A plain walk through designed swaps at a thioredoxin-domain surface

An arginine sits beside a greasy leucine near the end of this target, offering a binder a positive charge and an oily surface almost side by side. The target is a thioredoxin domain-containing protein from Gammaproteobacteria, and the binder is a 90-residue helical miniprotein.

Target sequence: MQDITSLEMLENLKREEDALLVLFGGRACNVCHSIKPKLIELIEAQYPKIKMVYVDCHDVTDVCAQEGVFTLPTLQIFFTGQRFIEEVRSFSLQKVMQEIERPYQLLFEG
Starting binder sequence: MSRTYRQIFARLLRIYRALERGDYRLAEEYFQQLIDDAYEEGNHDLYQIFLAARARLNAARRNGGSSEERIAVAEELVRRVRRRRRRRRD

Backbone model:
């Protein structure tokens, strides 16, 4: 999972990547650290064409502020730059995996 | 993916989401955008594909087709556009 270091980097990825997952977290967020490895495992197994990036809101506070992320963890998933998923604080990874199946198939598998 | 096809697929996904919600007015707006852009660019193949898909959706709506049948129109449209992209790239 690639670390985001600036708003420009994130905006470029949204523009360039066909499918992008953004996990917003922080060093002091224990829930974020628990979710991150599970998310990587599930996405790599089921949706390998999704690019995954991580935003540490303590390191790059301006990115989180600009994206309107004030509660951690926050998960966003974009297809063709359009946000399909936004889950905040407490969410089911299984439900997210189910919800992105159709847009992923439409874009990559037909 | 080329920038032009990325924009097309973004609108196709918006049509899919609109149809999933039953928002046929919004879906028609996105269809019209695709049709207009294909016409202005002189892309006769995509223009015909988009017109045919809109006609199929309108027929399904008139005949009282299920929401799954209407969504299937969007899914088939995405598949046809993907095949066109692959042919042009090759």
């Amino acid at each position: 999972m690639q670390d985001i270091t600036s708003l420009e980097m994130l905006e470029n990825l949204k523009r360039e990547e066909d499918a992008l997952l953004v996990l917003f977290g922080g060093r002091a967020c224990n829930v974020c650290h628990s979710i991150k490895p599970k998310l990587i495992e599930l996405i790599e197994a089921q949706y390998p064409k999704i690019k995954m990036v991580y935003v540490d809101c303590h390191d790059v506070t301006d990115v989180c502020a600009q994206e309107g992320v004030f509660t951690l963890p926050t998960l966003q998933i974009f297809f063709t730059g359009q946000r399909f998923i936004e889950e905040v604080r407490s969410f089911s990874l299984q439900k997210v995996m189910q919800e992105i199946e159709r847009p992923y198939q439409l874009l990559f598998e037909g | 993916m080329s920038r032009t096809y990325r924009q097309i697929f973004a609108r196709l996904l918006r049509i899919y989401r609109a149809l999933e919600r039953g928002d046929y007015r919004l879906a028609e707006e996105y269809f019209q955008q695709l049709i207009d852009d294909a016409y202005e660019e002189g892309n006769h193949d995509l223009y015909q594909i988009f017109l045919a898909a809109r006609a199929r959706l309108n027929a399904a709506r008139r005949n009282g087709g299920s929401s799954e049948e209407r969504i299937a129109v969007a899914e088939e449209l995405v598949r046809r556009v993907r095949r066109r992209r692959r042919r042009r790239r090759d």

That arginine is target R102, and the leucine is target L106. In the starting model, helix 4 of the binder met both: its E75 formed a salt bridge with R102 and, like V78, touched L106. Helix 1 of the binder ran past target T80, Q82 and F84, and its R6 reached target D18. Structures and outcomes alike are computed: a prediction model's judgement of the interface, not a laboratory test, decides how each mutant fared. Each mutant below was compared with the running best, the design that holds the lead at that point.

1. The first mutant carried F9L, on helix 1 of the binder. It was about as likely to bind as the running best, by the model, and was not carried forward. F9 had rested against target L107, and L9 made no lasting contact. Binder L13 picked up L107 instead, while binder R6 lost one hydrogen bond, to the backbone of target K14. Perhaps these small gains and losses offset each other.

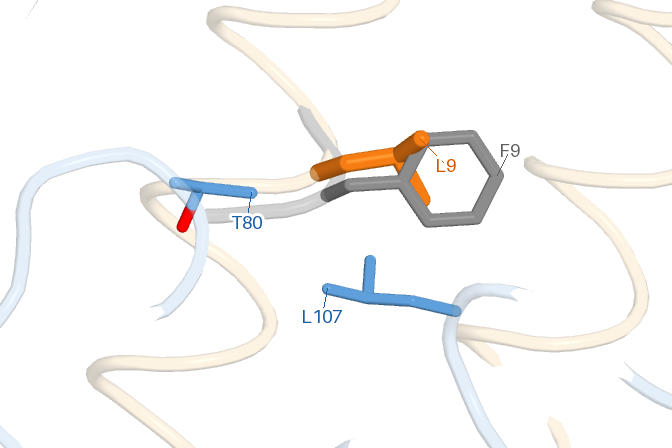
Binder F9L, with the old side chain in gray and the new one in orange, near target T80 and L107 in blue. In every panel, a dashed line is a polar contact in that particular model; the discussion ignores those that don't recur across predictions.

2. Next came R14L/V78D, one swap on helix 1 and one on helix 4. The pair was predicted to diminish binding, so the running best stayed. R14 had lain along target Q82, and V78 against target L106. Neither new side chain was placed with confidence. A polar, charged aspartate probably suits greasy L106 poorly, but the two swaps were not separated.

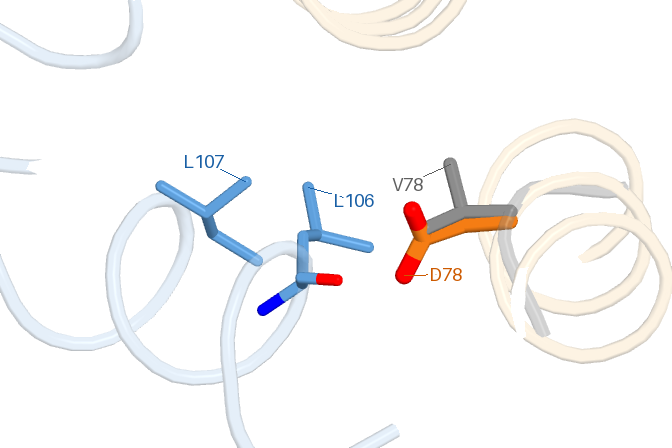
Binder V78D, laid onto the earlier design's pose, near target L106 and L107.

3. Y16M/R17F changed two neighbors on helix 1. By the model, this mutant was less likely to bind, and it was set aside. Y16 had covered target R102 and L106. R17 had hydrogen-bonded to the Q82 side chain and the R83 backbone of the target while lying against target F84. Phenylalanine cannot make those side-chain hydrogen bonds, which may explain part of the loss; the share due to Y16M is unknown.

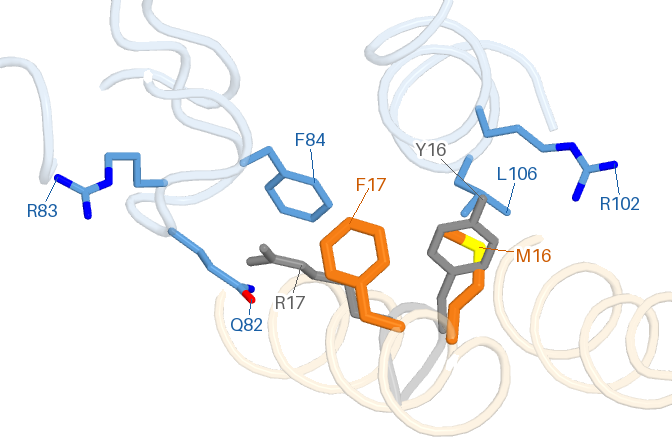
Binder R17F and Y16M, laid onto the earlier design's pose, near target Q82, R83, F84, R102 and L106.

4. Y16W was tried alone. The modelled interaction got stronger, and W16 was carried forward. Tyrosine and tryptophan touched the same two target residues, R102 and L106, so the contact list does not account for the gain. Tryptophan's larger aromatic surface may simply cover them better.

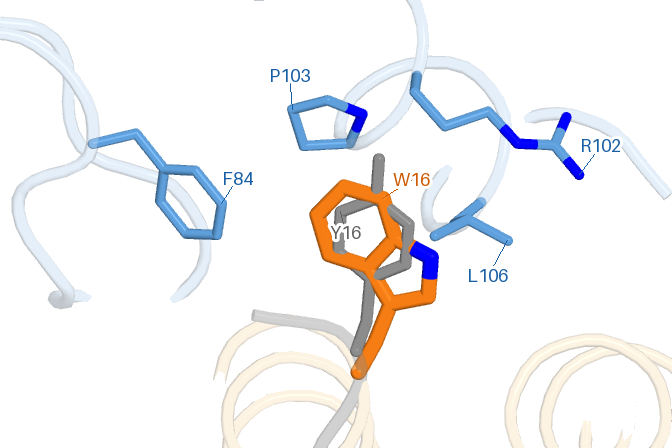
Binder Y16W near target F84, R102, P103 and L106.

5. D45E lengthened an acidic side chain on helix 3 of the binder. Predicted binding was essentially unchanged, and the running best kept D45. Neither residue had a lasting contact with the target, and the negative charge was preserved, so a flat result is unsurprising.

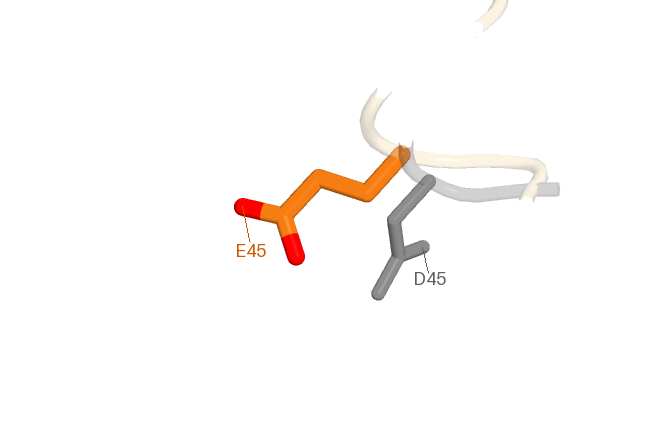
Binder D45E, with no target residue close enough to be drawn.

6. R14T/R17Y put two smaller or uncharged side chains on helix 1. This mutant was less likely to bind, by the model, and was not kept. R14 had lain along target Q82, and R17 had held Q82, the R83 backbone and F84 of the target. The new side chains were not confidently placed. Loss of the arginines' charge and reach may have hurt, though the pair hides which mattered more.

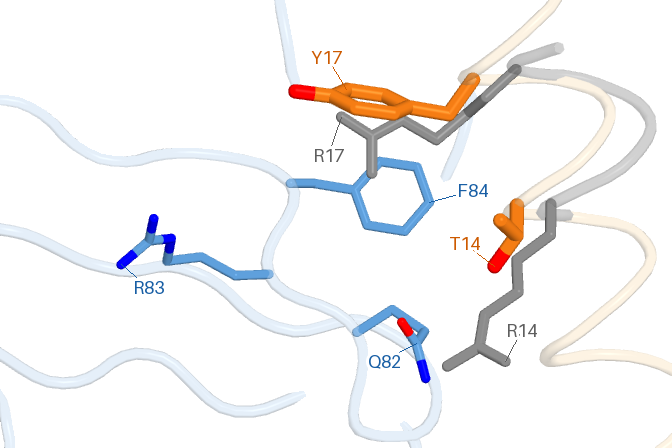
Binder R17Y and R14T near target Q82, R83 and F84.

7. F9M/R79F paired a swap on helix 1 with one on helix 4. It was predicted to boost binding by a large margin, and both changes were carried forward. F9 had made only marginal contact with target L107, whereas M9 settled against it. R79 had sat near target R102, positive beside positive; F79 instead touched target L106 and G110. Removing that repulsion is a likely contributor, but the two swaps were never tested apart.

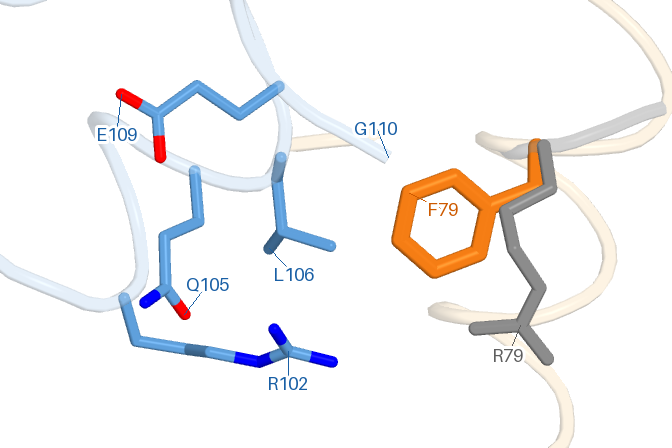
Binder R79F near target R102, Q105, L106, E109 and G110.

8. R17L was made alone. The modelled interaction became far weaker, and R17 stayed. In the running best, R17 hydrogen-bonded to the backbone of target R83 and F84 and lay against F84. L17 still touched F84, and Q82 as well, but could not make the hydrogen bonds. Greasy contact evidently did not make up for the lost polar ones.

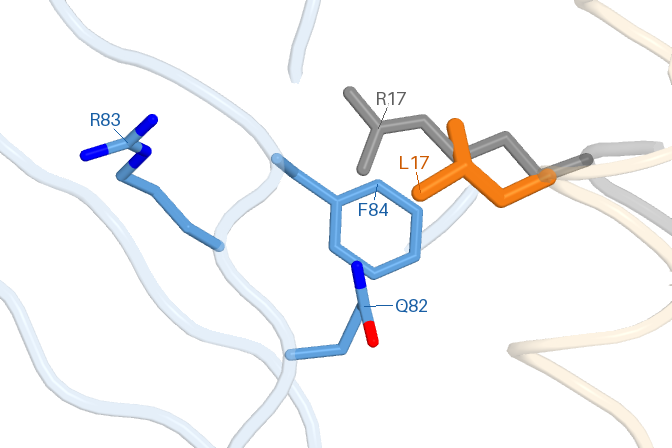
Binder R17L near target Q82, R83 and F84.

9. A10P placed a proline within helix 1. The mutant was much less likely to bind, by the model, and was dropped. P10 kept the alanine's contact with target T80, yet binder R6 lost its hydrogen bonds to the backbone of target K14 and E17. Proline fits poorly inside a helix, so the damage probably spread to its neighbors.

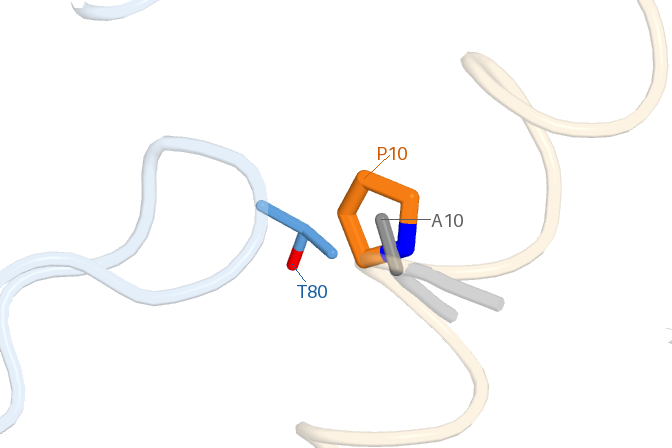
Binder A10P near target T80.

10. R6I/F79M altered helix 1 and helix 4 together. Predicted binding fell steeply, and neither swap was kept. R6 had paired with the negative charge of target D18 and hydrogen-bonded to the backbone of K14, R15 and E17. F79 had touched target L106 and G110. Isoleucine can do none of R6's polar work, a probable cause, although F79M may have added to the harm.

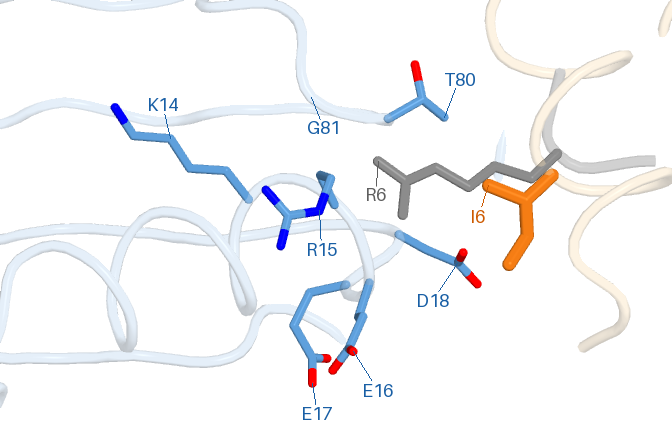
Binder R6I near target K14, R15, E16, E17, D18, T80 and G81.

11. E75D/R82N shortened two side chains on helix 4. The model made this mutant far less likely to bind, and the running best held. D75 kept the salt bridge with target R102 but lost L106. R82 had hydrogen-bonded to the backbone of target Q105, L106, F108 and E109; N82 only grazed G110. The shorter, uncharged asparagine probably could not replace that network, but E75D's share is unresolved.

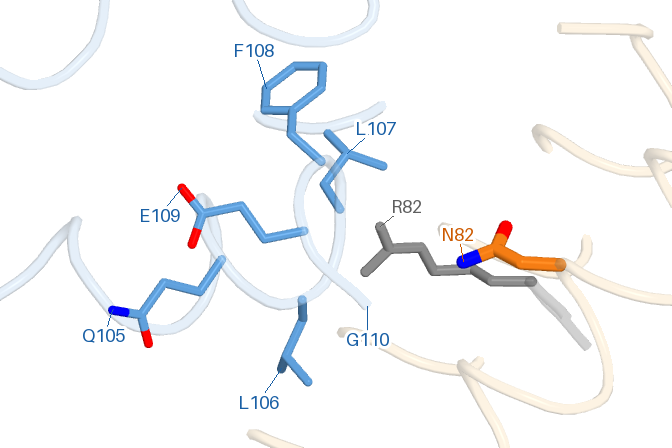
Binder R82N near target Q105, L106, L107, F108, E109 and G110.

12. E75W was a single swap on helix 4. It was predicted to diminish binding greatly, and E75 remained. W75 still touched target L106 and added Q105, but the salt bridge with target R102 was gone. Binder R82 also lost two backbone hydrogen bonds, and binder F79 lost L106. Trading a negative charge for a bulky neutral ring beside an arginine looks like the likely fault.

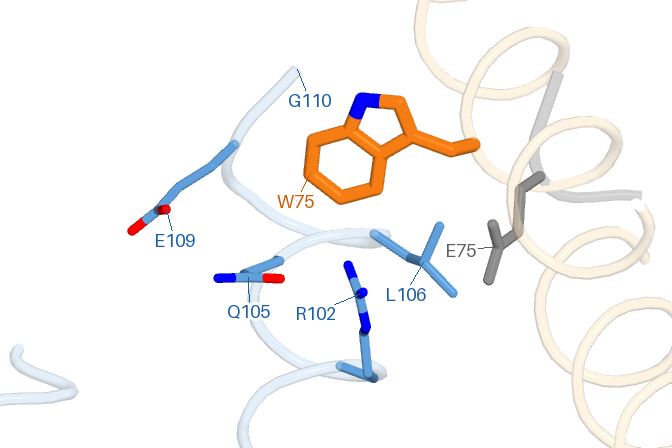
Binder E75W near target R102, Q105, L106, E109 and G110.

13. R6Y/V78N again touched both helices. The modelled interaction was much weaker, and the mutant was discarded. R6's salt bridge with target D18 and its backbone hydrogen bonds were at stake, as was V78's contact with target L106. Neither replacement had a confident position. Tyrosine lacks arginine's charge and asparagine is polar beside a leucine, so either swap could be to blame.

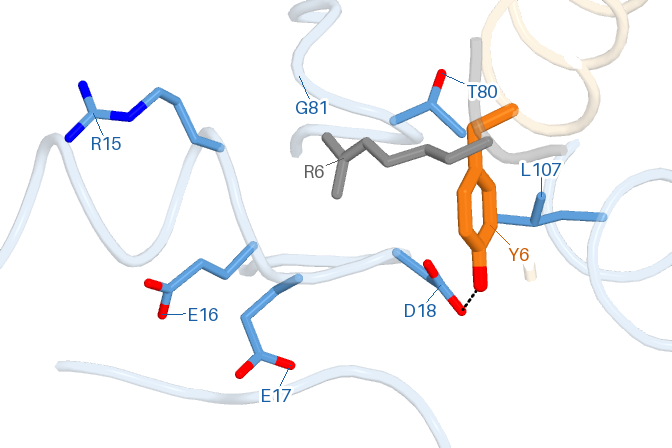
Binder R6Y near target R15, E16, E17, D18, T80, G81 and L107.

14. R6H/A10V changed two helix 1 positions. By the model this mutant was far less likely to bind, and it went no further. H6 only brushed target D18, where R6 had formed a salt bridge and several backbone hydrogen bonds. V10 kept A10's contact with target T80, while binder M9 lost L107. Histidine's shorter reach and weaker positive charge may explain much of this, with A10V's effect left open.

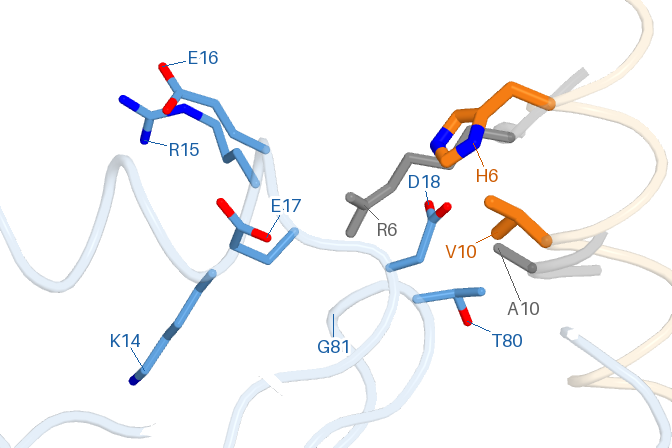
Binder R6H and A10V near target K14, R15, E16, E17, D18, T80 and G81.

15. M1F changed the first residue of the binder, in a loop. Binding was predicted to be about the same, and M1 was retained. M1 had touched target D18. F1 kept that contact, added target L107 and F108, and hydrogen-bonded to D18 through its own backbone. Why these extra contacts brought no gain is not clear from the model.

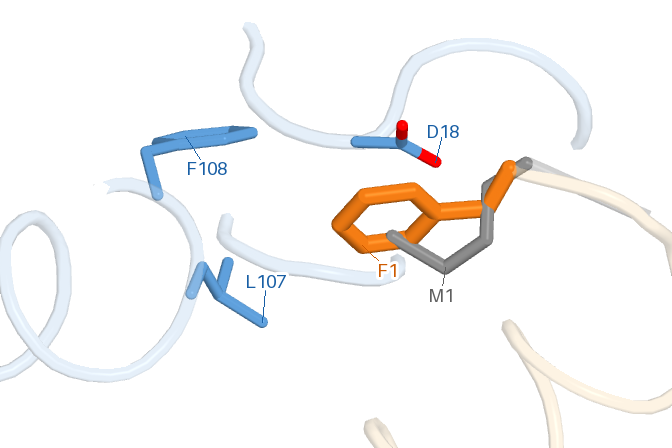
Binder M1F near target D18, L107 and F108.

16. A10H/E76R combined a helix 1 swap with one on helix 4. This mutant was more likely to bind, by the model, and both changes were carried forward. A10 had only touched target T80. H10 hydrogen-bonded to both the side chain and the backbone of T80 and lay against target Q82. Position 76 had no lasting target contact before or after. Histidine's polar ring suits this polar patch, a plausible source of the gain, but E76R was not tested separately.

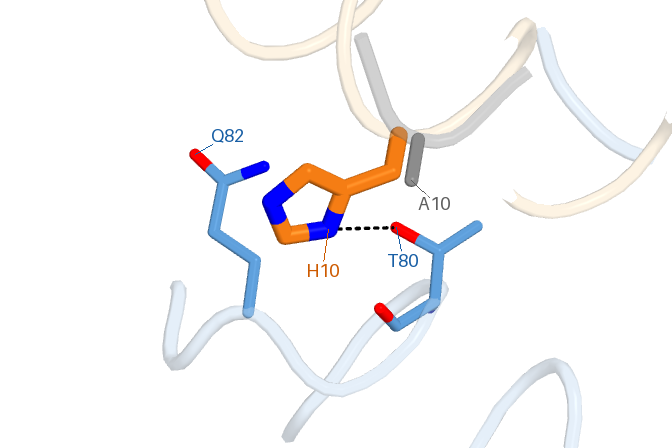
Binder A10H near target T80 and Q82.

17. R6P/W16F were both on helix 1. Predicted binding dropped sharply, and the running best was unchanged. R6 had held target D18 and the backbone of K14, R15 and E17; W16 had covered target R102, P103 and L106. Neither new residue was confidently placed. Proline has no charge to offer D18, a likely part of the loss, while the effect of W16F cannot be singled out.

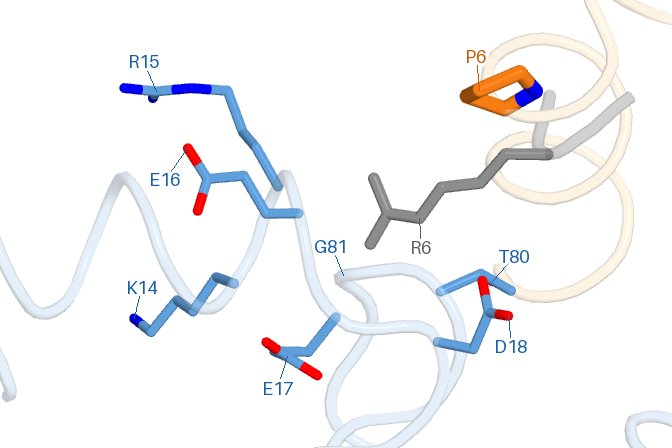
Binder R6P near target K14, R15, E16, E17, D18, T80 and G81.

The overall best was therefore the mutant from paragraph 16, which differs from the start by F9M, A10H, Y16W, E76R and R79F. It was predicted to bind far better than the starting design, with a confidently modelled interface.

Final binder sequence: MSRTYRQIMHRLLRIWRALERGDYRLAEEYFQQLIDDAYEEGNHDLYQIFLAARARLNAARRNGGSSEERIAVAERLVFRVRRRRRRRRD

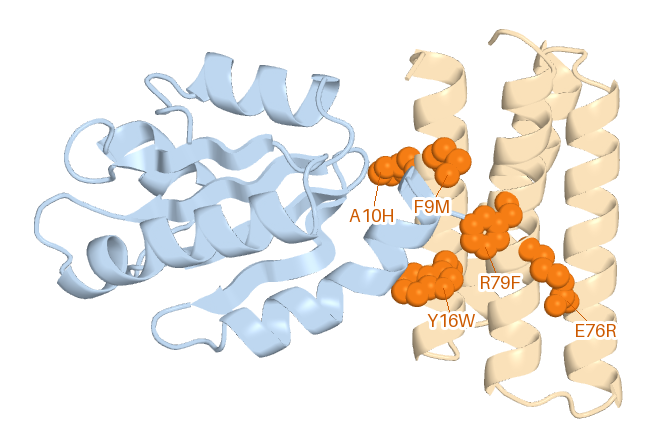
The whole final complex, with the target in pale blue, the binder in pale orange, and the side chains that differ from the start as orange spheres.

What this target wants from a binder, as far as the predictions show, is charge in a few exact places and greasy or aromatic surface between them.

On helix 1, the predictions favor a long, positive side chain at position 6, facing target D18 and the nearby backbone. Isoleucine, tyrosine, histidine and proline all came with large losses there, though always alongside a second swap. Position 17 also favors arginine: leucine alone was far worse, and phenylalanine and tyrosine did poorly in pairs. Position 16 favors a broad aromatic, with tryptophan ahead of tyrosine, over target R102 and L106. Position 10 tolerates no proline, and histidine looks promising there beside target T80 and Q82. At position 9, leucine matched phenylalanine; methionine appeared only in a winning pair.

On helix 4, position 75 favors glutamate, which answers target R102 while touching L106. Position 78 seems to want a greasy side chain, since both polar replacements came in losing pairs. Position 79 appears better with phenylalanine than with an arginine facing R102, and position 82 probably needs arginine's reach to the target backbone. Both readings rest on paired swaps.

The things to avoid are positive charge close to target R102, polar groups against target L106, and greasy replacements for arginines that hold the target's backbone. A new contact is not a gain in itself: several losing mutants made some.